# Fitting a nanobody to a Streptomyces toxin

The starting design is a nanobody that lies across several strands and a neighboring loop of its target, a type II toxin-antitoxin system RelE/ParE family toxin from Streptomyces.

Target: MSADWHWDYDPDHEHVAGGIPGHVVAEVERLASQLVDLARTGIDVSDFGNGPRPGGLRRMDAAGGWFYFLVAPRATLIIIVRIVPPFDAL

Starting nanobody: QVQLVESGGGLVQPGGSLRLSCAASGFTFNDVFSNWVRQPPGKGLEWVSDITPHRGIETYVDSVEGRFTIIRDNDKKMVYLQMTSLKTEDTAVYYCAKDGFDPSGDYLYHEGQGTQVTVSS

All structures and binding effects here come from computer prediction, with no laboratory measurement behind them. Numbering runs sequentially along each chain rather than following an antibody scheme.

Binder H54 and R55 meet target D8 through P11, while binder F33, I57 and T59 cover a hydrophobic patch of target L57, L70, A72, L77, I79 and V81. Binder W47 rests on the target loop around G55, and binder F101 on target Y68 and R82.

Each variant is compared with the parent sequence, the best design so far, and replaces it only by ranking higher. Substitutions are always in the binder.

## The Y68 face and the central strands

F101 lies against target Y68 and R82, while P103 has no stable partner. What does F101Y/P103S do?

Prediction: The variant ranks higher and becomes the parent sequence. Y101 keeps the packing and hydrogen-bonds to the backbone of target V81. The binder backbone also gains bonds, from S103 to target R82 and from G105 to target W66 and Y68. Removing proline may let the loop settle closer, but either substitution could be responsible.

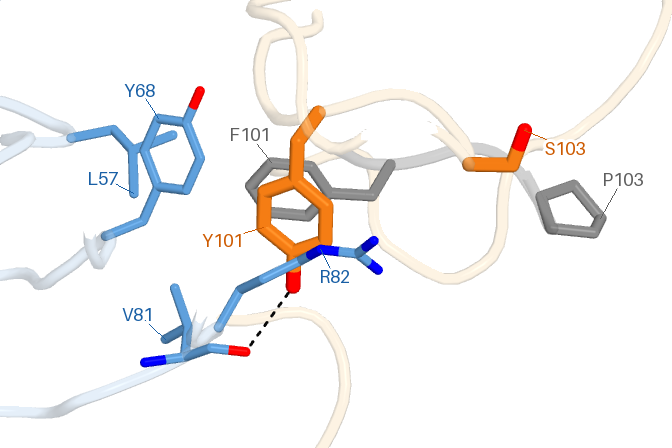
F101Y/P103S near target Y68, V81 and R82, with old side chains gray, new ones orange and target residues blue. These views use one predicted model apiece and draw its polar contacts as dashes; only those that persist from model to model count as bonds in the text.

F33 touches target L57, L70 and V81, R55 forms a salt bridge with target D8, and Y101 bonds to target V81. How does F33L/R55K/Y101F fare?

Prediction: The ranking is about unchanged, so the parent sequence stays. L33 loses target V81 and F101 lacks the hydrogen bond, but K55 preserves the salt bridge. A new one between binder D99 and target R53 may offset the losses.

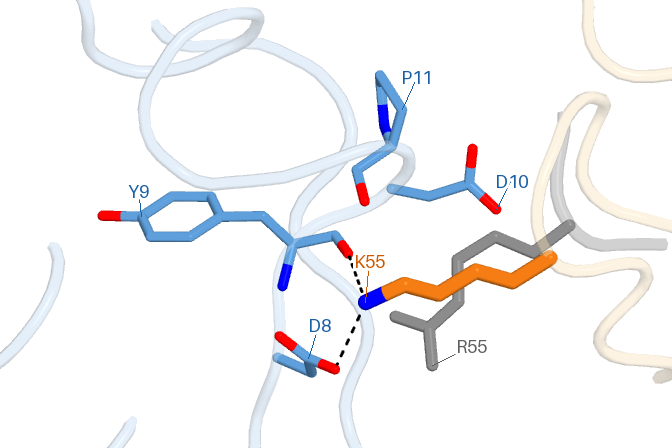
R55K beside target D8, Y9, D10 and P11.

D50 sits against target L70, and I57 against target L77 and I79. What follows from D50L/I57W?

Prediction: The computed effect is roughly neutral, and neither is kept. L50 additionally reaches target G56 and W57 reaches target A75, gains perhaps canceled by lost packing elsewhere, including binder H54 on target D10.

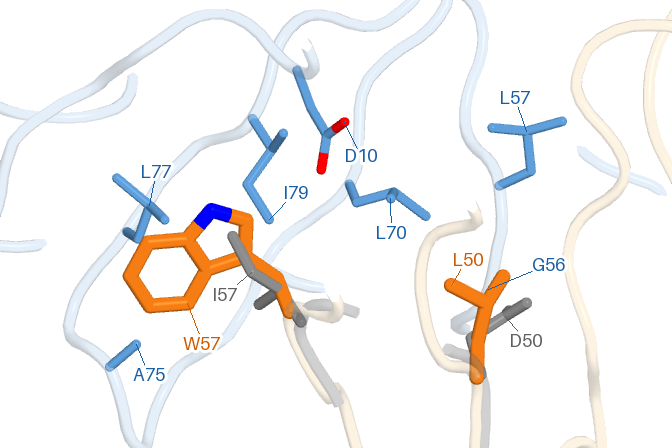
D50L/I57W among target G56, L70, A75, L77 and I79.

V32 makes no lasting contact, and Y101 bonds to the backbone of target V81. Where does V32A/Y101F rank?

Prediction: It ranks lower. A32 finds no partner, and F101 packs against target L57, Y68, V81 and R82 without the bond. Since Y101F also appears in a neutral variant, the missing hydroxyl is an uncertain explanation.

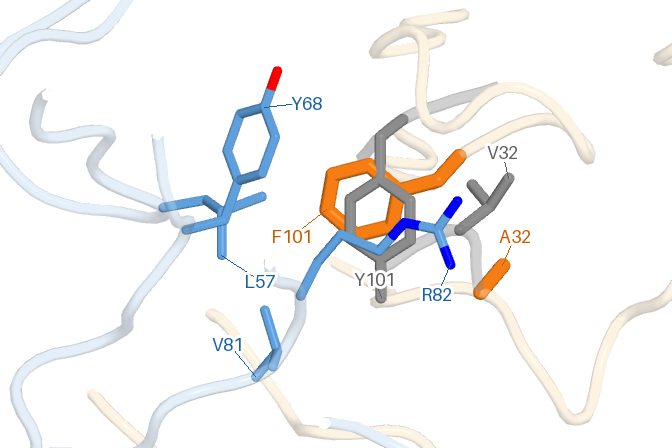
V32A/Y101F with target L57, Y68, V81 and R82.

## The D10 edge and the binder's long loop

P53 grazes target D10, while R55 pairs with target D8 and bonds to the backbone of target Y9. What is the effect of P53K/R55F?

Prediction: The variant is predicted to bind more weakly. The binder shifts, with K53 still only skimming target D10. F55 spreads onto target L77 and I79, which probably cannot make up for arginine's lost polar interactions.

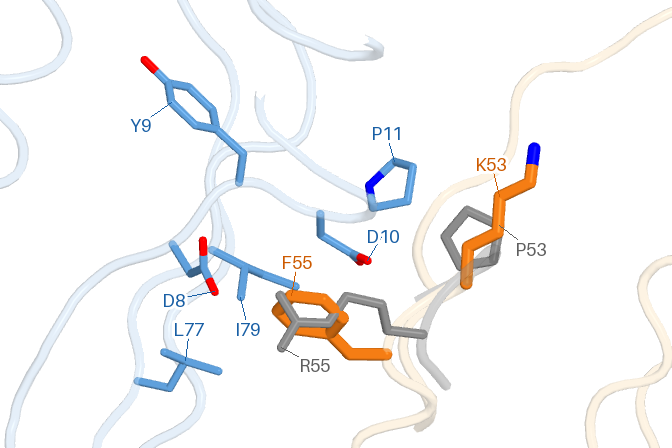
P53K/R55F near target D8, D10, L77 and I79.

G100 brushes target L57, and the G105 backbone bonds to target W66 and Y68. What happens with G100N/G105E?

Prediction: The pair is computed to be favorable, and both carry forward. Neither new residue holds a steady contact, and binder Y101 loses its bond to target V81. Binder T59 gains target L70 and binder Y107 gains target G51, but the contacts do not clearly explain the improvement.

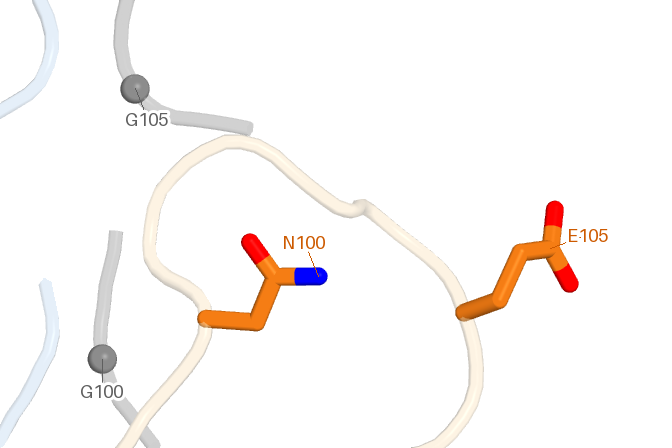
G100N/G105E, with the old binder laid onto the new pose and no target residue close enough to draw.

H54 lies against target D10 and P11, with its backbone bonded to that aspartate. How does H54L compare?

Prediction: It ranks far lower. L54 retains only target P11, and binder positions 54 and 55 both lose their backbone bonds to target D10. Histidine appears to seat this turn in a way that leucine cannot.

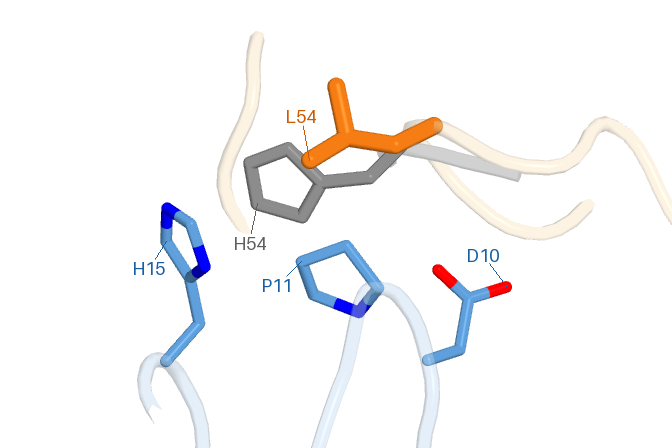
H54L beside target D10, P11 and H15.

R55 grips target D8 through P11, S103 grazes target R59, and Y107 covers target G51, P52, R59 and Y68. What does R55G/S103D/Y107D do?

Prediction: By the model, this variant is far less likely to bind. It cannot be placed reliably, so its contacts are unknown. Removing a salt bridge and a broad aromatic contact together is a plausible cause.

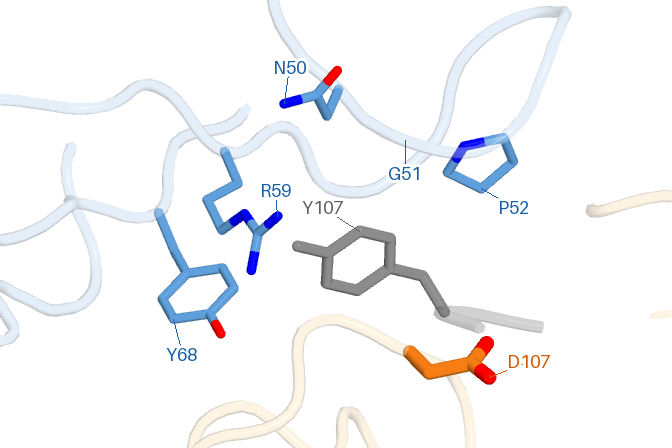
Y107D laid onto the earlier design's pose, near target G51, P52, R59 and Y68.

## Around target L57

L108 makes only glancing contact with target P52. What comes of L108M?

Prediction: The predicted effect is positive, and M108 joins the parent sequence. It reaches target L57, while binder Y107 gains a bond to the backbone of target N50. Methionine's longer, unbranched chain probably reaches nonpolar surface that leucine misses.

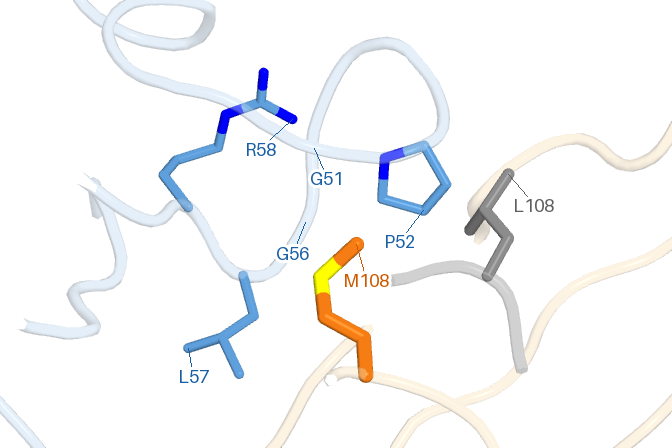
L108M near target P52, L57 and R58, with the old binder laid onto the new pose.

F33 now touches target L57 and L70, Y101 meets target L57, Y68 and R82, and Y107 contacts target N50, G51, R59 and Y68. How does F33V/Y101F/Y107E fare?

Prediction: It is predicted to bind more tightly, and all three are kept. V33 and F101 both touch target L57 and V81, while E107 has no regular partner. Binder M108 adds target R58 and Y68, and binder Y109 bonds to the backbone of target L57. The benefit may come from this collective repacking.

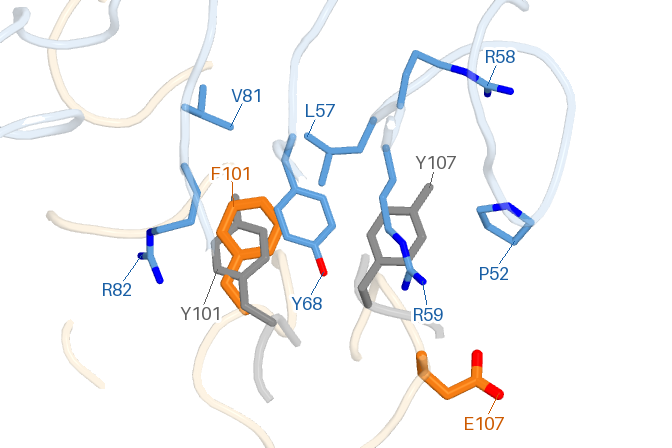
Y101F/Y107E with target L57, R58, Y68, V81 and R82.

V33 contacts target L57 and V81, and M108 spans target P52, L57, R58 and Y68. What if V33F/M108L restores the original residues?

Prediction: The change is computed to be strongly unfavorable. F33 adds target L70, but L108 loses target L57 and R58. This fits the earlier advantage of methionine, although phenylalanine's bulk may also matter.

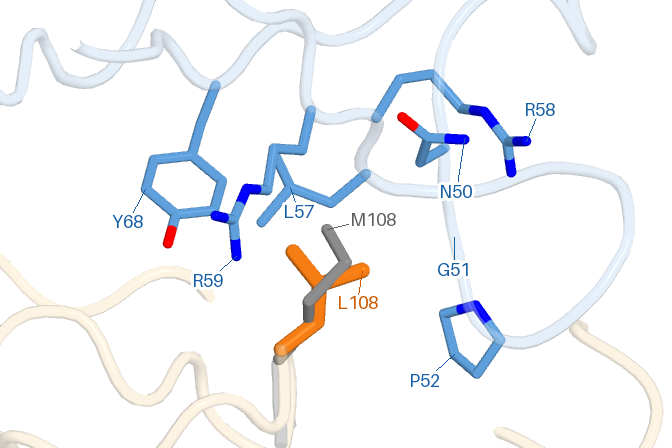
M108L among target P52, L57, R58 and Y68.

## The hydrophobic patch and its acidic border

I57 rests on target L77 and I79, and T59 on target A72. Where does I57L/T59R rank?

Prediction: It ranks lower. R59 bonds to the backbones of target G55, G56 and V71, but L57 only skims the patch. The new bonds apparently do not compensate for looser hydrophobic packing.

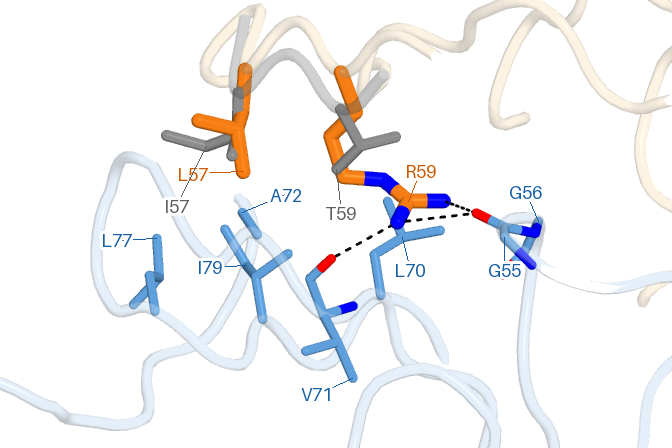
I57L/T59R near target G55, G56, V71, L77 and I79.

P53 lightly touches target D10, and I57 covers target L77 and I79. What does P53L/I57V change?

Prediction: Binding is less likely, by the model. Both positions keep their partners, so local contacts explain little. Binder M108 loses target L57 and R58, suggesting an effect that spreads across the interface.

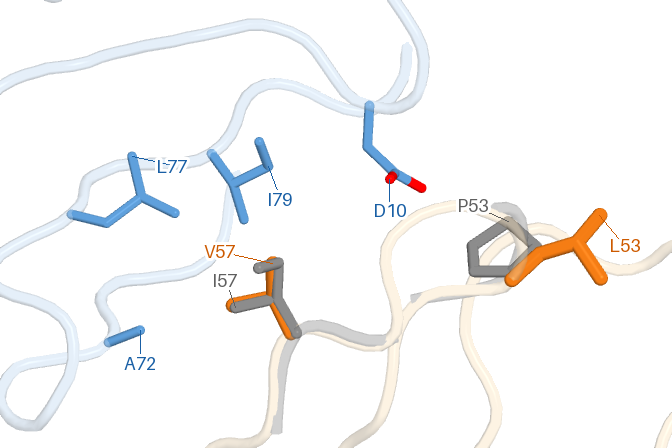
P53L/I57V with target D10, L77 and I79.

T52 hydrogen-bonds to target D10 and packs against it. What is the effect of T52L?

Prediction: The predicted effect is negative. L52 gains target L70 and I79, but binder positions 52 and 54 both lose their bonds to target D10. A small hydroxyl-bearing side chain seems to suit this aspartate better.

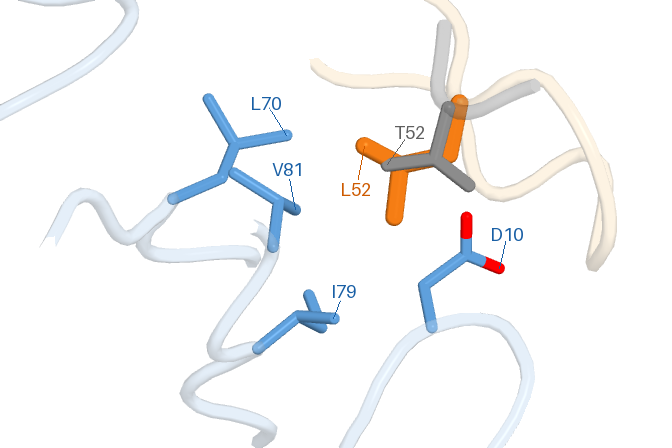
T52L beside target D10, L70 and I79.

D31 now has no consistent contact, R55 pairs with target D8, and Y109 both packs against and bonds to target L57. How does D31F/R55K/Y109S compare?

Prediction: It ranks much lower. F31 finds target H15 and K55 keeps the salt bridge, but S109 disengages. Because R55K appears in a neutral variant, the lost tyrosine is a reasonable suspect, though its effect is not isolated.

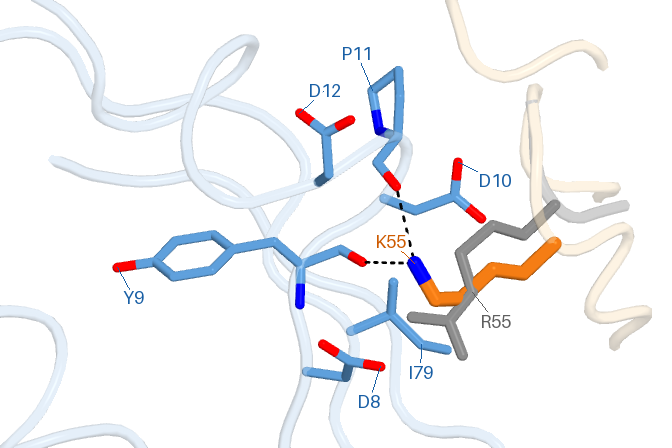
R55K along target D8, Y9, D10 and P11.

D50 lies against target L70. What happens with D50Y?

Prediction: The variant is predicted to bind far more weakly. Y50 adds target G56 and a bond to the backbone of target V71, while binder H54 loses its bond to target D10 and binder I57 leaves target L77. Leucine here is tolerated alongside I57W, so the ring's bulk is a likelier cause than the lost charge.

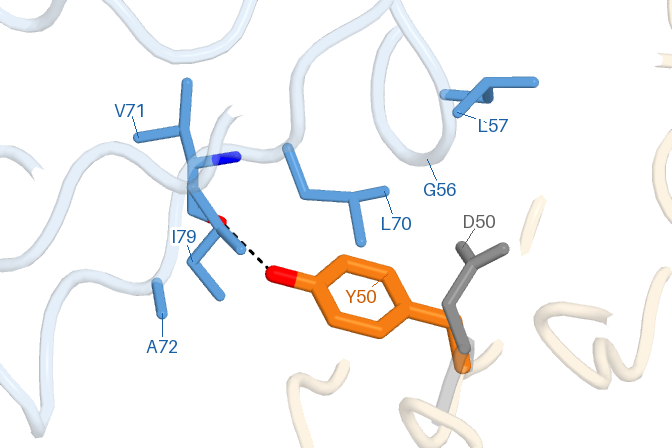
D50Y near target G56, L70 and V71.

H54 packs against target D10 and P11. What does H54R do?

Prediction: It is computed to be unfavorable. R54 keeps the backbone bond to target D10 but packs only against target P11. As with leucine, packing on the aspartate is lost, suggesting that histidine's shape matters more than a complementary charge.

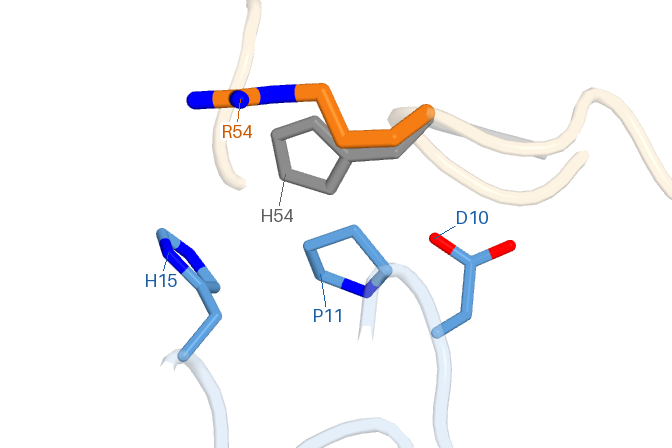
H54R beside target D10, P11 and H15.

T52 bonds to target D10, and Y109 to the backbone of target L57. How does T52R/Y109W fare?

Prediction: It ranks far lower, with no dependable bound arrangement from which to read contacts. Both substitutions enlarge hydrogen-bonding residues, so crowding at either site could be responsible.

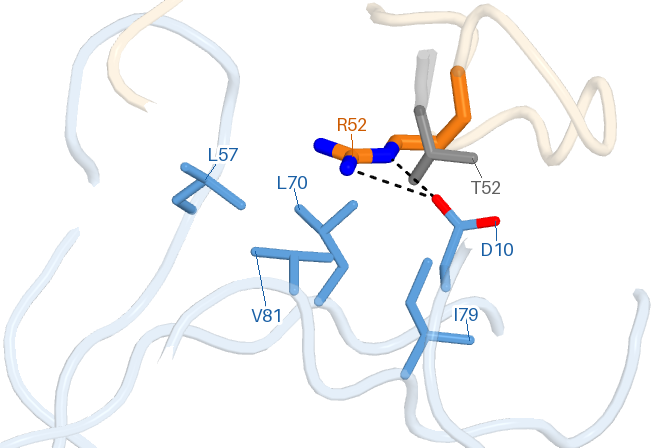
T52R with target D10, L70, I79 and V81.

## The whole interface

The best design carries F33V/G100N/P103S/G105E/Y107E/L108M, with position 101 back at phenylalanine. It ranks far higher than the start, and its interface is predicted with confidence.

Final nanobody: QVQLVESGGGLVQPGGSLRLSCAASGFTFNDVVSNWVRQPPGKGLEWVSDITPHRGIETYVDSVEGRFTIIRDNDKKMVYLQMTSLKTEDTAVYYCAKDNFDSSEDEMYHEGQGTQVTVSS

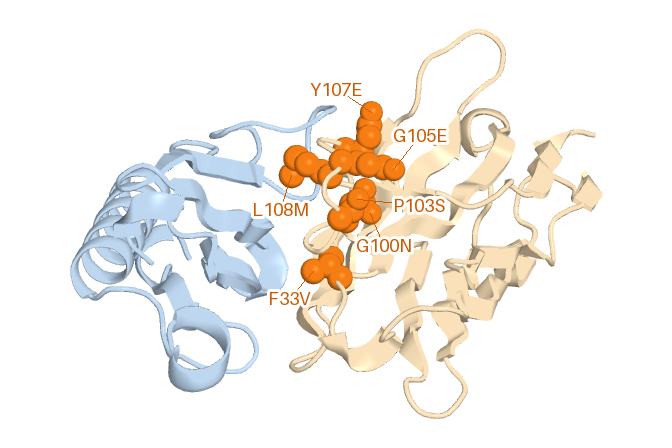
The final complex, with the target pale blue, the binder pale orange and side chains that differ from the start as orange spheres.

Along target D8 through P11, the predictions favor a precise polar fit: a small hydroxyl at binder position 52, histidine at 54 and a positive charge at 55. On the hydrophobic patch, they favor binder I57 against target L77 and I79.

Around target L57 and Y68, they favor flexible, nonpolar M108 in the binder, combined with compact V33, aromatic F101 and the hydrogen-bonding Y109. Binder W47 covers the neighboring target loop, and binder E65 and D102 form salt bridges with target R74 and R82, though no variant tests these three.

The predictions argue against bulky replacements at binder position 52, tyrosine at 50, and combinations that remove the charge at 55 or the ring at 109. Extra contacts tend not to help when they loosen the hold on target D10 or L57.